The target was a DUF2188 domain-containing protein from Alphaproteobacteria, and the sequence used may represent only one domain of it.

Target sequence: MTDFTVVARHGLWMLVDDEDDAELGAYASQAEALKAAGDHARVDQEPRHVLIQDPGGDWDEELVEPAPLH

Starting design, an 88-residue helical minibinder: MRRLRRLYELLRRFPEGGEELRREFEELMRLAGDPGAPARVVLRAIRRNIMAGVRYRRRVRSPEGRRIAQEMLAVLRDILEEVARASQ

Predicted complex (target, then binder):
């Protein structure tokens, strides 16, 4: 039920596909990583369940809406 | 796993939304006892427990319950890292 994990690594925010643990990208901010998760949701237009791990190792979660199909 | 089970049992004293957490924990325990379970299935179950735990932590009103939930999330982090490493 989790689609992606966004984790802080070495001053960046890495987006991971939870299906195969593939690293989809690294971003300057958490917001940019979450936006990228929404971009990946374009393929089926379904929201994504995202786990977030901050630099201290603490957890949060967010439901990310898909990016528009334009 | 023994520490995680103990923490889940302690959280029963603070039931606010604990049904999801219990269900996810029981599925994780079933998978942990299955030697044939693929690593990615176990990792998915661990992540579901983390998500349920975060949601529970948001709802629990007792500072003690919140602290126990936070400790549970730290244990799940350690388990996730250990299982992910072993599956490389």
């Amino acid at each position: 039920m989790t689609d992606f994990t966004v984790v802080a690594r070495h001053g960046l925010w890495m987006l991971v596909d939870d299906e195969d643990d593939a690293e989809l990208g690294a971003y300057a901010s958490q917001a940019e990583a979450l936006k990228a998760a929404g971009d990946h949701a374009r393929v089926d237009q379904e929201p994504r369940h995202v786990l977030i791990q901050d630099p201290g190792g603490d957890w949060d979660e967010e439901l990310v809406e898909p990016a528009p199909l334009h | 796993m023994r520490r995680l089970r103990r923490l889940y049992e302690l959280l029963r004293r603070f039931p606010e939304g604990g049904e999801e957490l219990r269900r996810e924990f029981e599925e994780l325990m079933r998978l942990a006892g299955d030697p044939g379970a693929p690593a990615r299935v176990v990792l998915r179950a661990i992540r579901r427990n983390i998500m349920a735990g975060v949601r529970y932590r948001r709802r629990v009103r007792s500072p003690e319950g919140r602290r126990i939930a936070q400790e549970m999330l730290a244990v799940l982090r350690d388990i996730l890292e250990e299982v992910a490493r072993a599956s490389q």

The site was largely acidic. Target residues D18 to D21 formed one charged patch, and a strand running from D58 to E61 formed another around the aromatic ring of W59, with L51 and the N-terminal M1 and T2 nearby. The binder met this surface with helices 3 and 4.

Every structure and effect described here was computed, and none was measured. Each candidate was compared with the reference, the best design up to that point. All mutations were in the binder.

## Candidate 1: R44F

Binder residue R44, in helix 3, formed a salt bridge with target E19. When binding was assessed for the R44F variant, it was predicted to be weaker than in the starting design. No reliable pose emerged, but a phenyl ring cannot pair with a carboxylate as arginine does, which probably explained the loss.

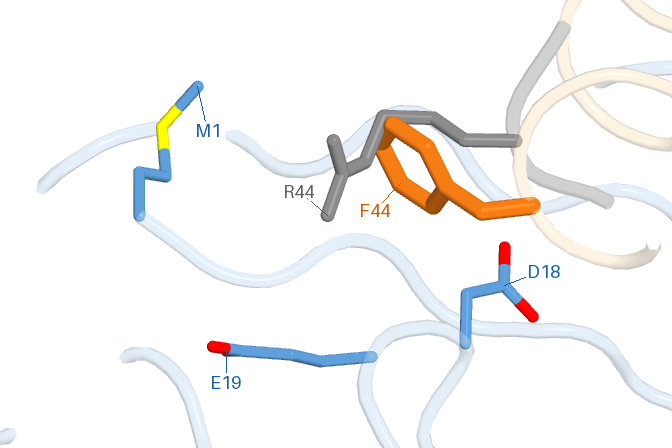
R44F near target M1, D18 and E19, with the old side chain gray, the new one orange and target residues blue. Dashes in these pictures mark polar contacts in a single prediction; the text goes by what most predictions agree on, which may be fewer bonds.

## Candidate 2: R77A

R77, in helix 4, lay against target W59. With R77A, binding was likely to be comparable, and the reference was kept. Alanine still touched W59, although binder L73 lost that contact and R47 lost a backbone hydrogen bond to target D18. The long arginine apparently offered little net advantage.

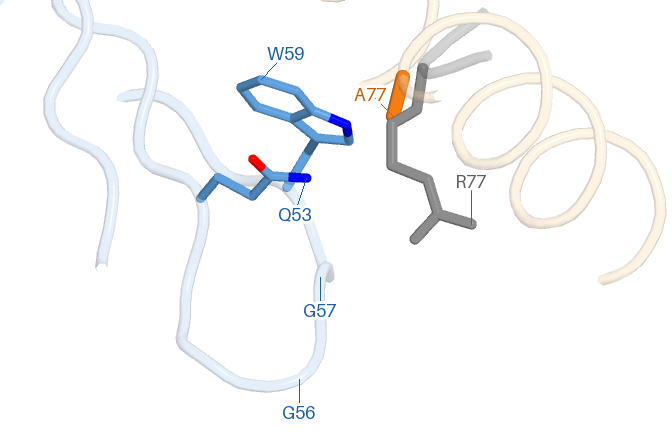
R77A beside target Q53, G56, G57 and W59.

## Candidate 3: R58L

R58, in helix 3, formed salt bridges with target D60 and E61, and both packed against E61 and hydrogen-bonded to its backbone. Predicted affinity after R58L stood below that of the reference. The complex could not be modelled with confidence. Leucine presumably failed because it supplied neither the charge nor the hydrogen bond donors.

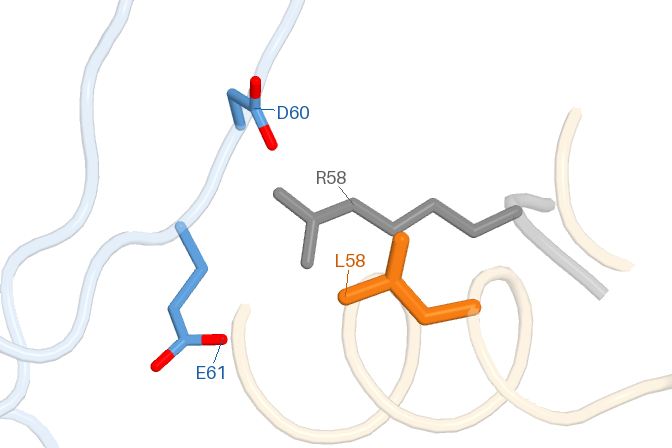
R58L beside target D60 and E61.

## Candidate 4: R77T

R77T replaced the arginine resting on target W59 with a small hydroxyl-bearing residue. This variant was predicted to bind far more strongly and became the reference. T77 hydrogen-bonded to W59, while binder R47 and L73 lost their packing against target T2 and W59, respectively. Since alanine had changed little, the gain probably came from the new bond, plausibly to the indole NH, more than from shortening the side chain.

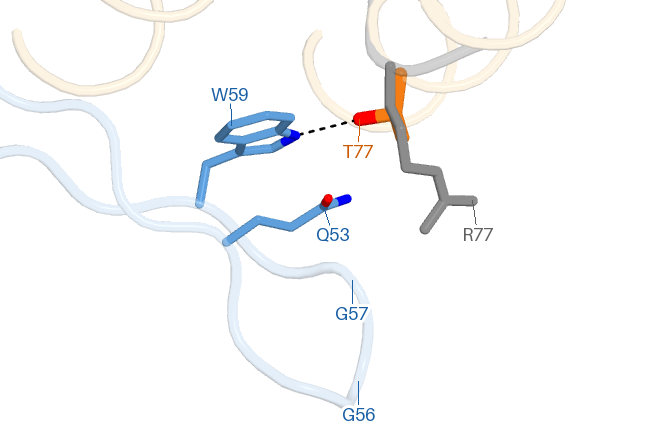
R77T beside target Q53, G56, G57 and W59.

## Candidate 5: V54Y+R57Y+Q70N

In helix 3, V54 packed against target W59, D60 and E61, and R57 bound D58 and the W59 backbone. Q70, in helix 4, hydrogen-bonded to D58. With V54Y+R57Y+Q70N, binding was likely to be much poorer. No dependable pose was obtained. Crowding by the tyrosines and loss of polar contacts along the strand were both possible, and their effects could not be separated.

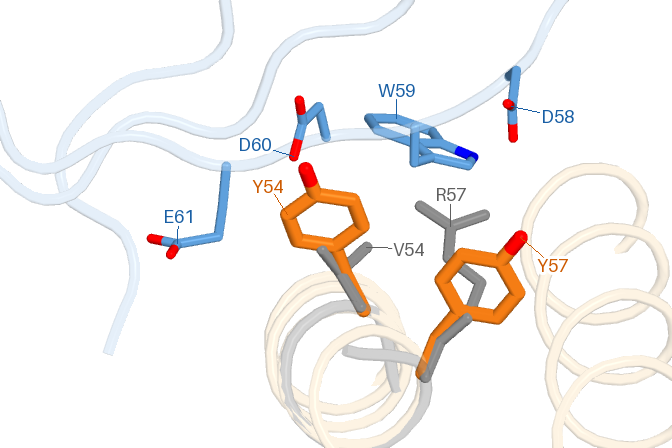
V54Y and R57Y laid onto the reference pose, near target D58, W59, D60 and E61.

## Candidate 6: I50F+Q70M+E81D

I50, in helix 3, rested on target L51 and W59. In helix 4, Q70 hydrogen-bonded to target D58, and E81 had no steady contact. Computed affinity after I50F+Q70M+E81D stood far below that of the reference, and the binder's placement was uncertain. Phenylalanine may have overfilled the hydrophobic patch, or methionine may have been a poor partner for D58.

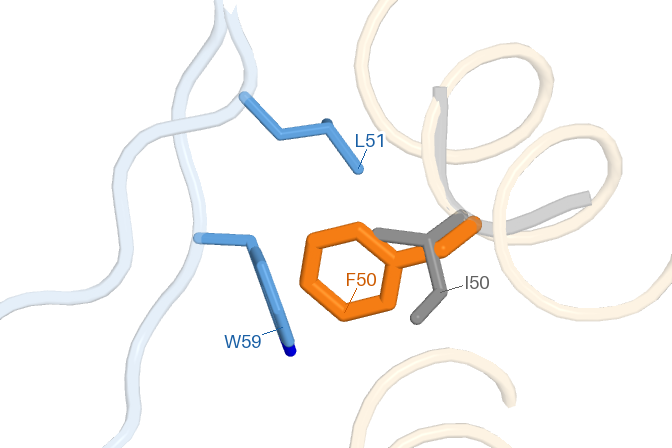
I50F laid onto the reference pose, beside target L51 and W59.

## Candidate 7: R40K+R44L+R48L

In helix 3, R40 grazed target E19 and D21, R44 now only brushed E19, and R48 lay against M1. The R40K+R44L+R48L variant was predicted to bind far less strongly and gave no trustworthy pose. Removing positive charge opposite an acidic surface was a plausible cause, consistent with R44F, although no mutation was isolated here.

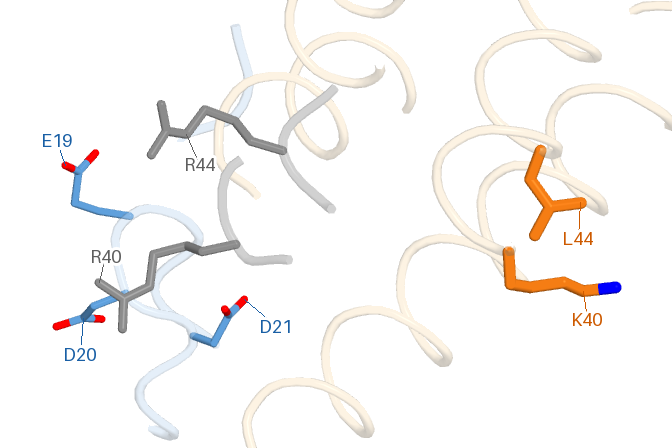
R40K and R44L laid onto the reference pose, near target E19, D20 and D21.

## Candidate 8: L7K+L43K+R48Y

L7, in helix 1, had no steady target contact. In helix 3, L43 scarcely reached target D21, and R48 packed against M1. With L7K+L43K+R48Y, binding was likely to be better, and the candidate became the reference.

K43 formed a salt bridge with D21, Y48 kept the contact with M1, and K7 stayed off the interface. Binder Q70 lost its hydrogen bond to target D58. The new charge pair was an attractive explanation, but the gain belonged to the set as a whole.

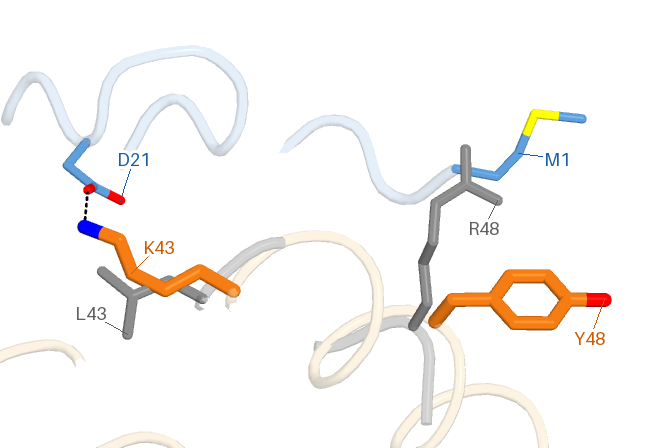
R48Y and L43K with target M1 and D21.

## Candidate 9: V54K

V54 sat against target W59, D60 and E61. Predicted affinity after V54K stood far below that of the reference, with no credible pose. Although the neighboring acids might have seemed to invite lysine, the position probably needed a compact nonpolar group against the strand. The earlier candidate containing V54Y fitted that reading.

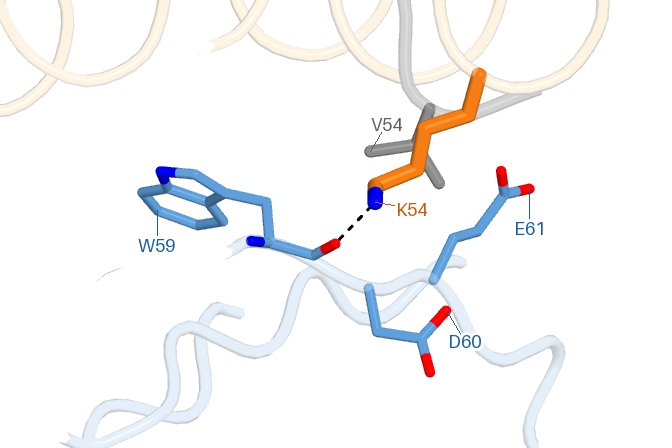
V54K beside target W59, D60 and E61.

## Candidate 10: R55Y+R58K+T77M

R55, in helix 3, packed against target E61, R58 bound D60 and E61, and T77 hydrogen-bonded to W59. The R55Y+R58K+T77M variant was predicted to bind much more weakly, and its pose was unresolved. Methionine removed the hydroxyl at 77, tyrosine removed a charge, and lysine lacked arginine's broad hydrogen-bonding group. Any of these could have contributed.

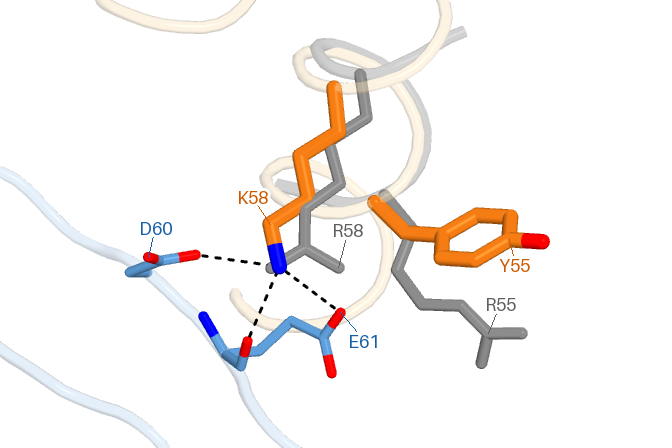
R58K and R55Y near target D60 and E61.

## Candidate 11: L73Y

L73, in helix 4, made only glancing contact with target W59. With L73Y, binding was likely to be far poorer. Tyrosine did pack against W59, but binder M51 lost contact with target H49, and V54 and R55 with E61. Accommodating the phenol may have shifted helix 3, so that a local gain came at a wider cost.

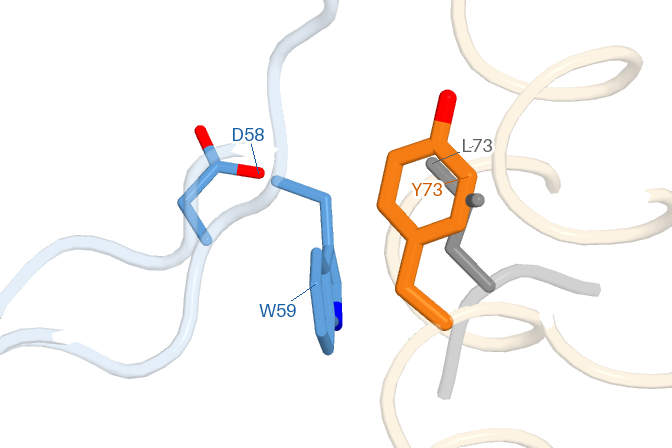
L73Y beside target D58 and W59.

## Candidate 12: F14L+R40H+M51A

F14, in a loop, had no steady target contact. In helix 3, R40 grazed target E19, and M51 packed against T2, H49 and E61. Computed affinity after F14L+R40H+M51A stood above that of the reference, which this candidate replaced.

H40 lay against target D20 and A51 against T2 and L51, while L14 stayed off the interface. Binder K43 gained packing on D21, and R44 gained packing on D18 and a hydrogen bond to the E19 backbone. R47 lost its D18 backbone bond and its L51 contact, and V54 drew away from E61. Helix 3 may have settled closer to the acidic loop, though no single mutation could be credited.

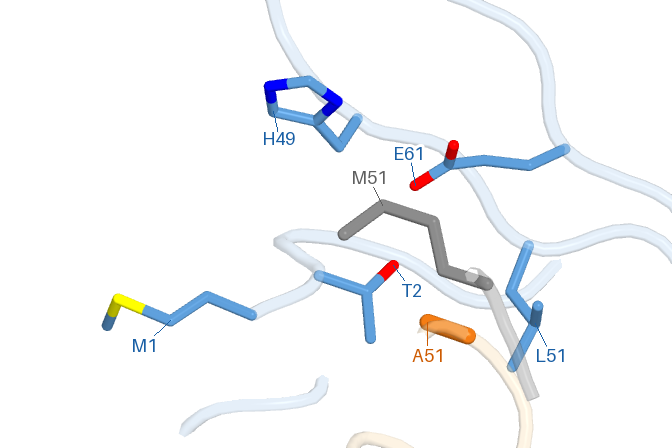
M51A among target M1, T2, H49, L51 and E61.

## Candidate 13: E24D+R55Q+L73S

E24, in helix 2, brushed target M1, and L73 brushed W59. R55 now hydrogen-bonded to the M1 backbone and formed a salt bridge with E61. The E24D+R55Q+L73S variant was predicted to bind far less strongly.

Q55 hydrogen-bonded to E61, S73 still grazed W59, and D24 had no steady contact. Binder R47 gained contacts with target T5 and L51, but Y48 and A51 left T2, and R58 lost its salt bridge with E61. A looser hold on the N terminus may have contributed, although the contacts did not single out a cause.

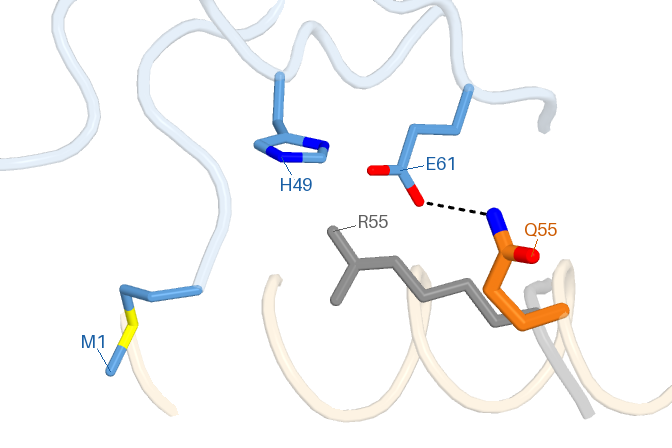
R55Q near target M1, H49 and E61.

## Candidate 14: L10E+V42I+M72T

L10, V42 and M72, in helices 1, 3 and 4, had no steady target contacts. With L10E+V42I+M72T, binding was likely to be comparable, and the reference stayed. The new residues also remained off the interface, which probably accounted for the tolerance.

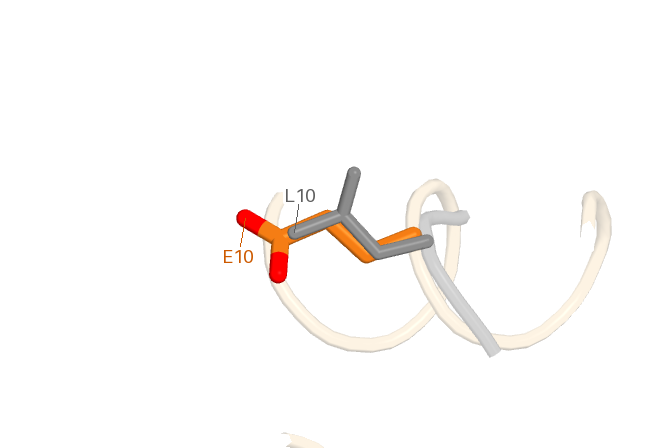
L10E, with no target residue close enough to be drawn.

## Candidate 15: V60T

V60 lay in a binder loop, without steady target contact. Predicted affinity after V60T stood about level with that of the reference. Threonine, similar in shape to valine, found no partner either. Binder R55 gained packing against target E61, to no evident benefit.

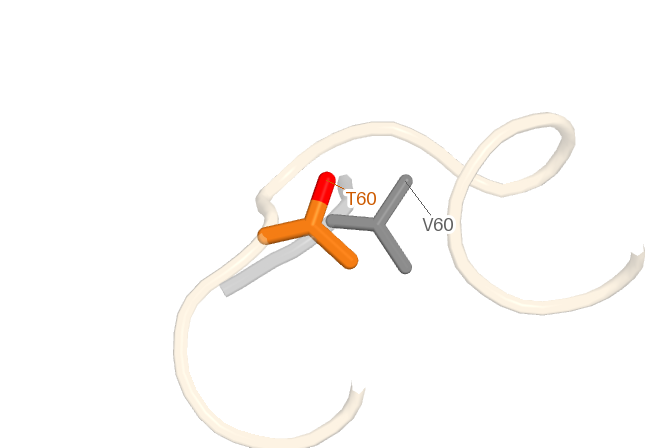
V60T, with no target residue near enough to be shown.

## Candidate 16: T77I

T77 hydrogen-bonded to target W59. The T77I variant was predicted to bind far more weakly. Isoleucine packed against W59 and kept threonine's branched shape, but it had no hydroxyl. This supported the inference that the hydrogen bond mattered and that nonpolar contact could not replace it.

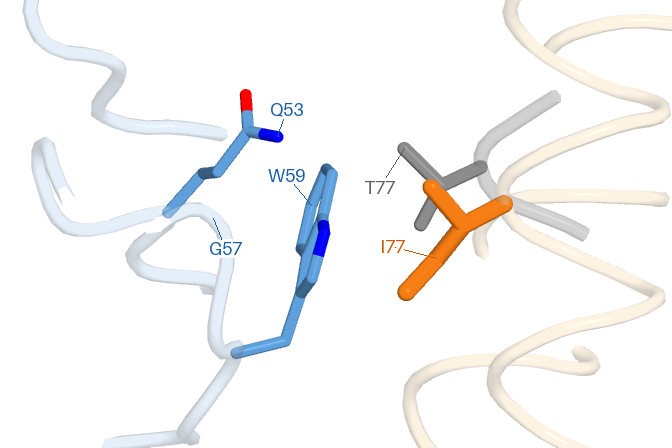
T77I beside target Q53, G57 and W59.

## Candidate 17: R55H

R55 linked the backbone of target M1 with the carboxylate of E61. With R55H, binding was likely to be comparable, and the mutation was not adopted. Histidine hydrogen-bonded to E61 and packed against it. Binder R47 regained target L51, while A51 lost T2 and R58 lost its E61 salt bridge. Arginine thus seemed dispensable at 55, and those same losses were unlikely to explain candidate 13 by themselves.

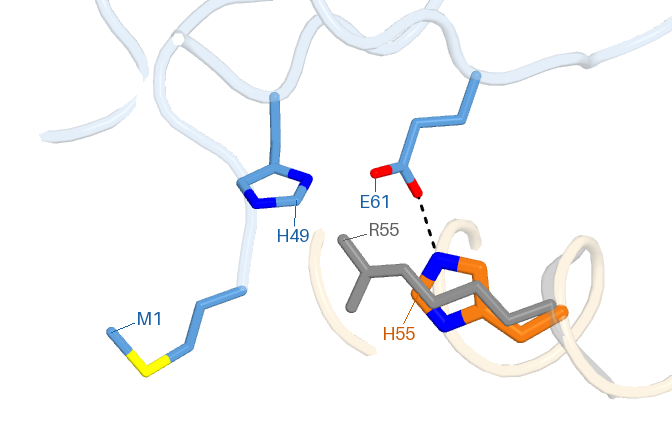
R55H near target M1, H49 and E61.

## Candidate 18: L31A+V42I+V60T

L31 in helix 2, V42 in helix 3 and V60 in a loop all lacked steady target contacts. Computed affinity after L31A+V42I+V60T stood roughly level with that of the reference, which was retained. The replacements also stayed off the interface. Binder R55 gained packing on target E61 as R58 lost its salt bridge there, apparently with little net effect.

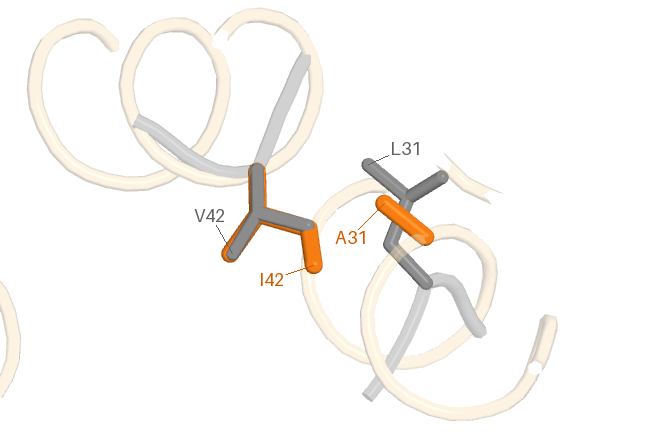
L31A and V42I, with no target residue within drawing range.

## Candidate 19: R55H+L73F+T77D

R55 bound target M1 and E61, L73 grazed W59, and T77 hydrogen-bonded to W59. The R55H+L73F+T77D variant was predicted to bind about as strongly as the reference and did not replace it.

H55 again engaged E61, F73 packed against W59, and D77 preserved a hydrogen bond to W59. Binder A51 lost T2, R58 its E61 salt bridge, and L80 its W59 contact. Aspartate's ability to accept a hydrogen bond probably let it stand in for threonine. The tolerance of F73 in this combination suggested that ring size alone did not explain L73Y.

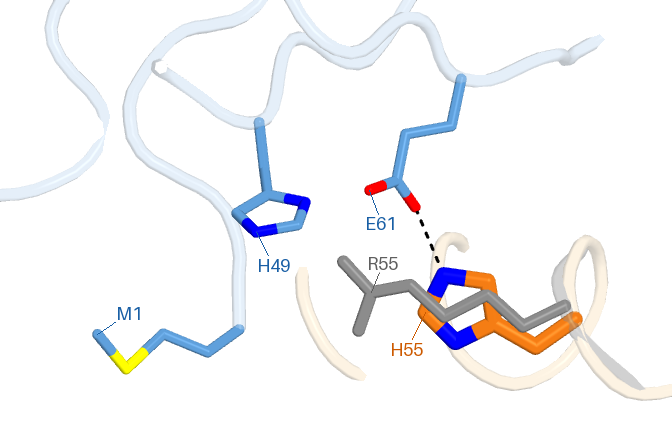
R55H beside target M1, H49 and E61.

## What the predictions favored

The best design was candidate 12, which carried L7K+F14L+R40H+L43K+R48Y+M51A+R77T. It had a confidently modelled interface and was predicted to bind far more strongly than the starting design.

Final sequence: MRRLRRKYELLRRLPEGGEELRREFEELMRLAGDPGAPAHVVKRAIRYNIAAGVRYRRRVRSPEGRRIAQEMLAVLTDILEEVARASQ

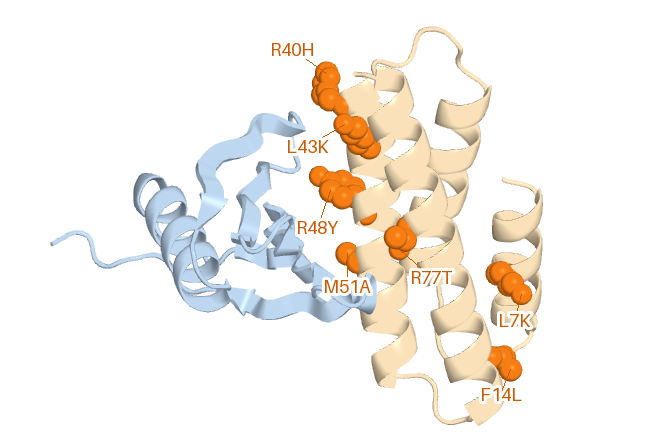
The final complex, with the target pale blue, the binder pale orange and side chains that differ from the start as orange spheres.

The predictions favored a nonpolar center flanked by positive charge. Binder I50, V54 and L80 packed around target W59, and R57 hydrogen-bonded to its backbone. The clearest gain came from a short hydrogen-bonding residue at 77, with threonine the best supported choice.

On one flank, binder K43, R44 and R47 paired with target D18, E19 and D21, and H40 rested on D20. On the other, R58 bound D60 and E61, while position 55 accepted arginine or histidine. Y48 and A51 covered the target's N terminus, although their individual contributions, like those of H40 and K43, remained untested.

The changes to avoid were nonpolar replacements at 44, 58 and 77, lysine and probably other large residues at 54, and tyrosine at 73. Mutations confined to positions off the interface made little predicted difference. Added contact with W59 was not enough in itself: the predictions favored a hydrogen bond to that residue, with compact packing around it and basic side chains facing the acids on either side.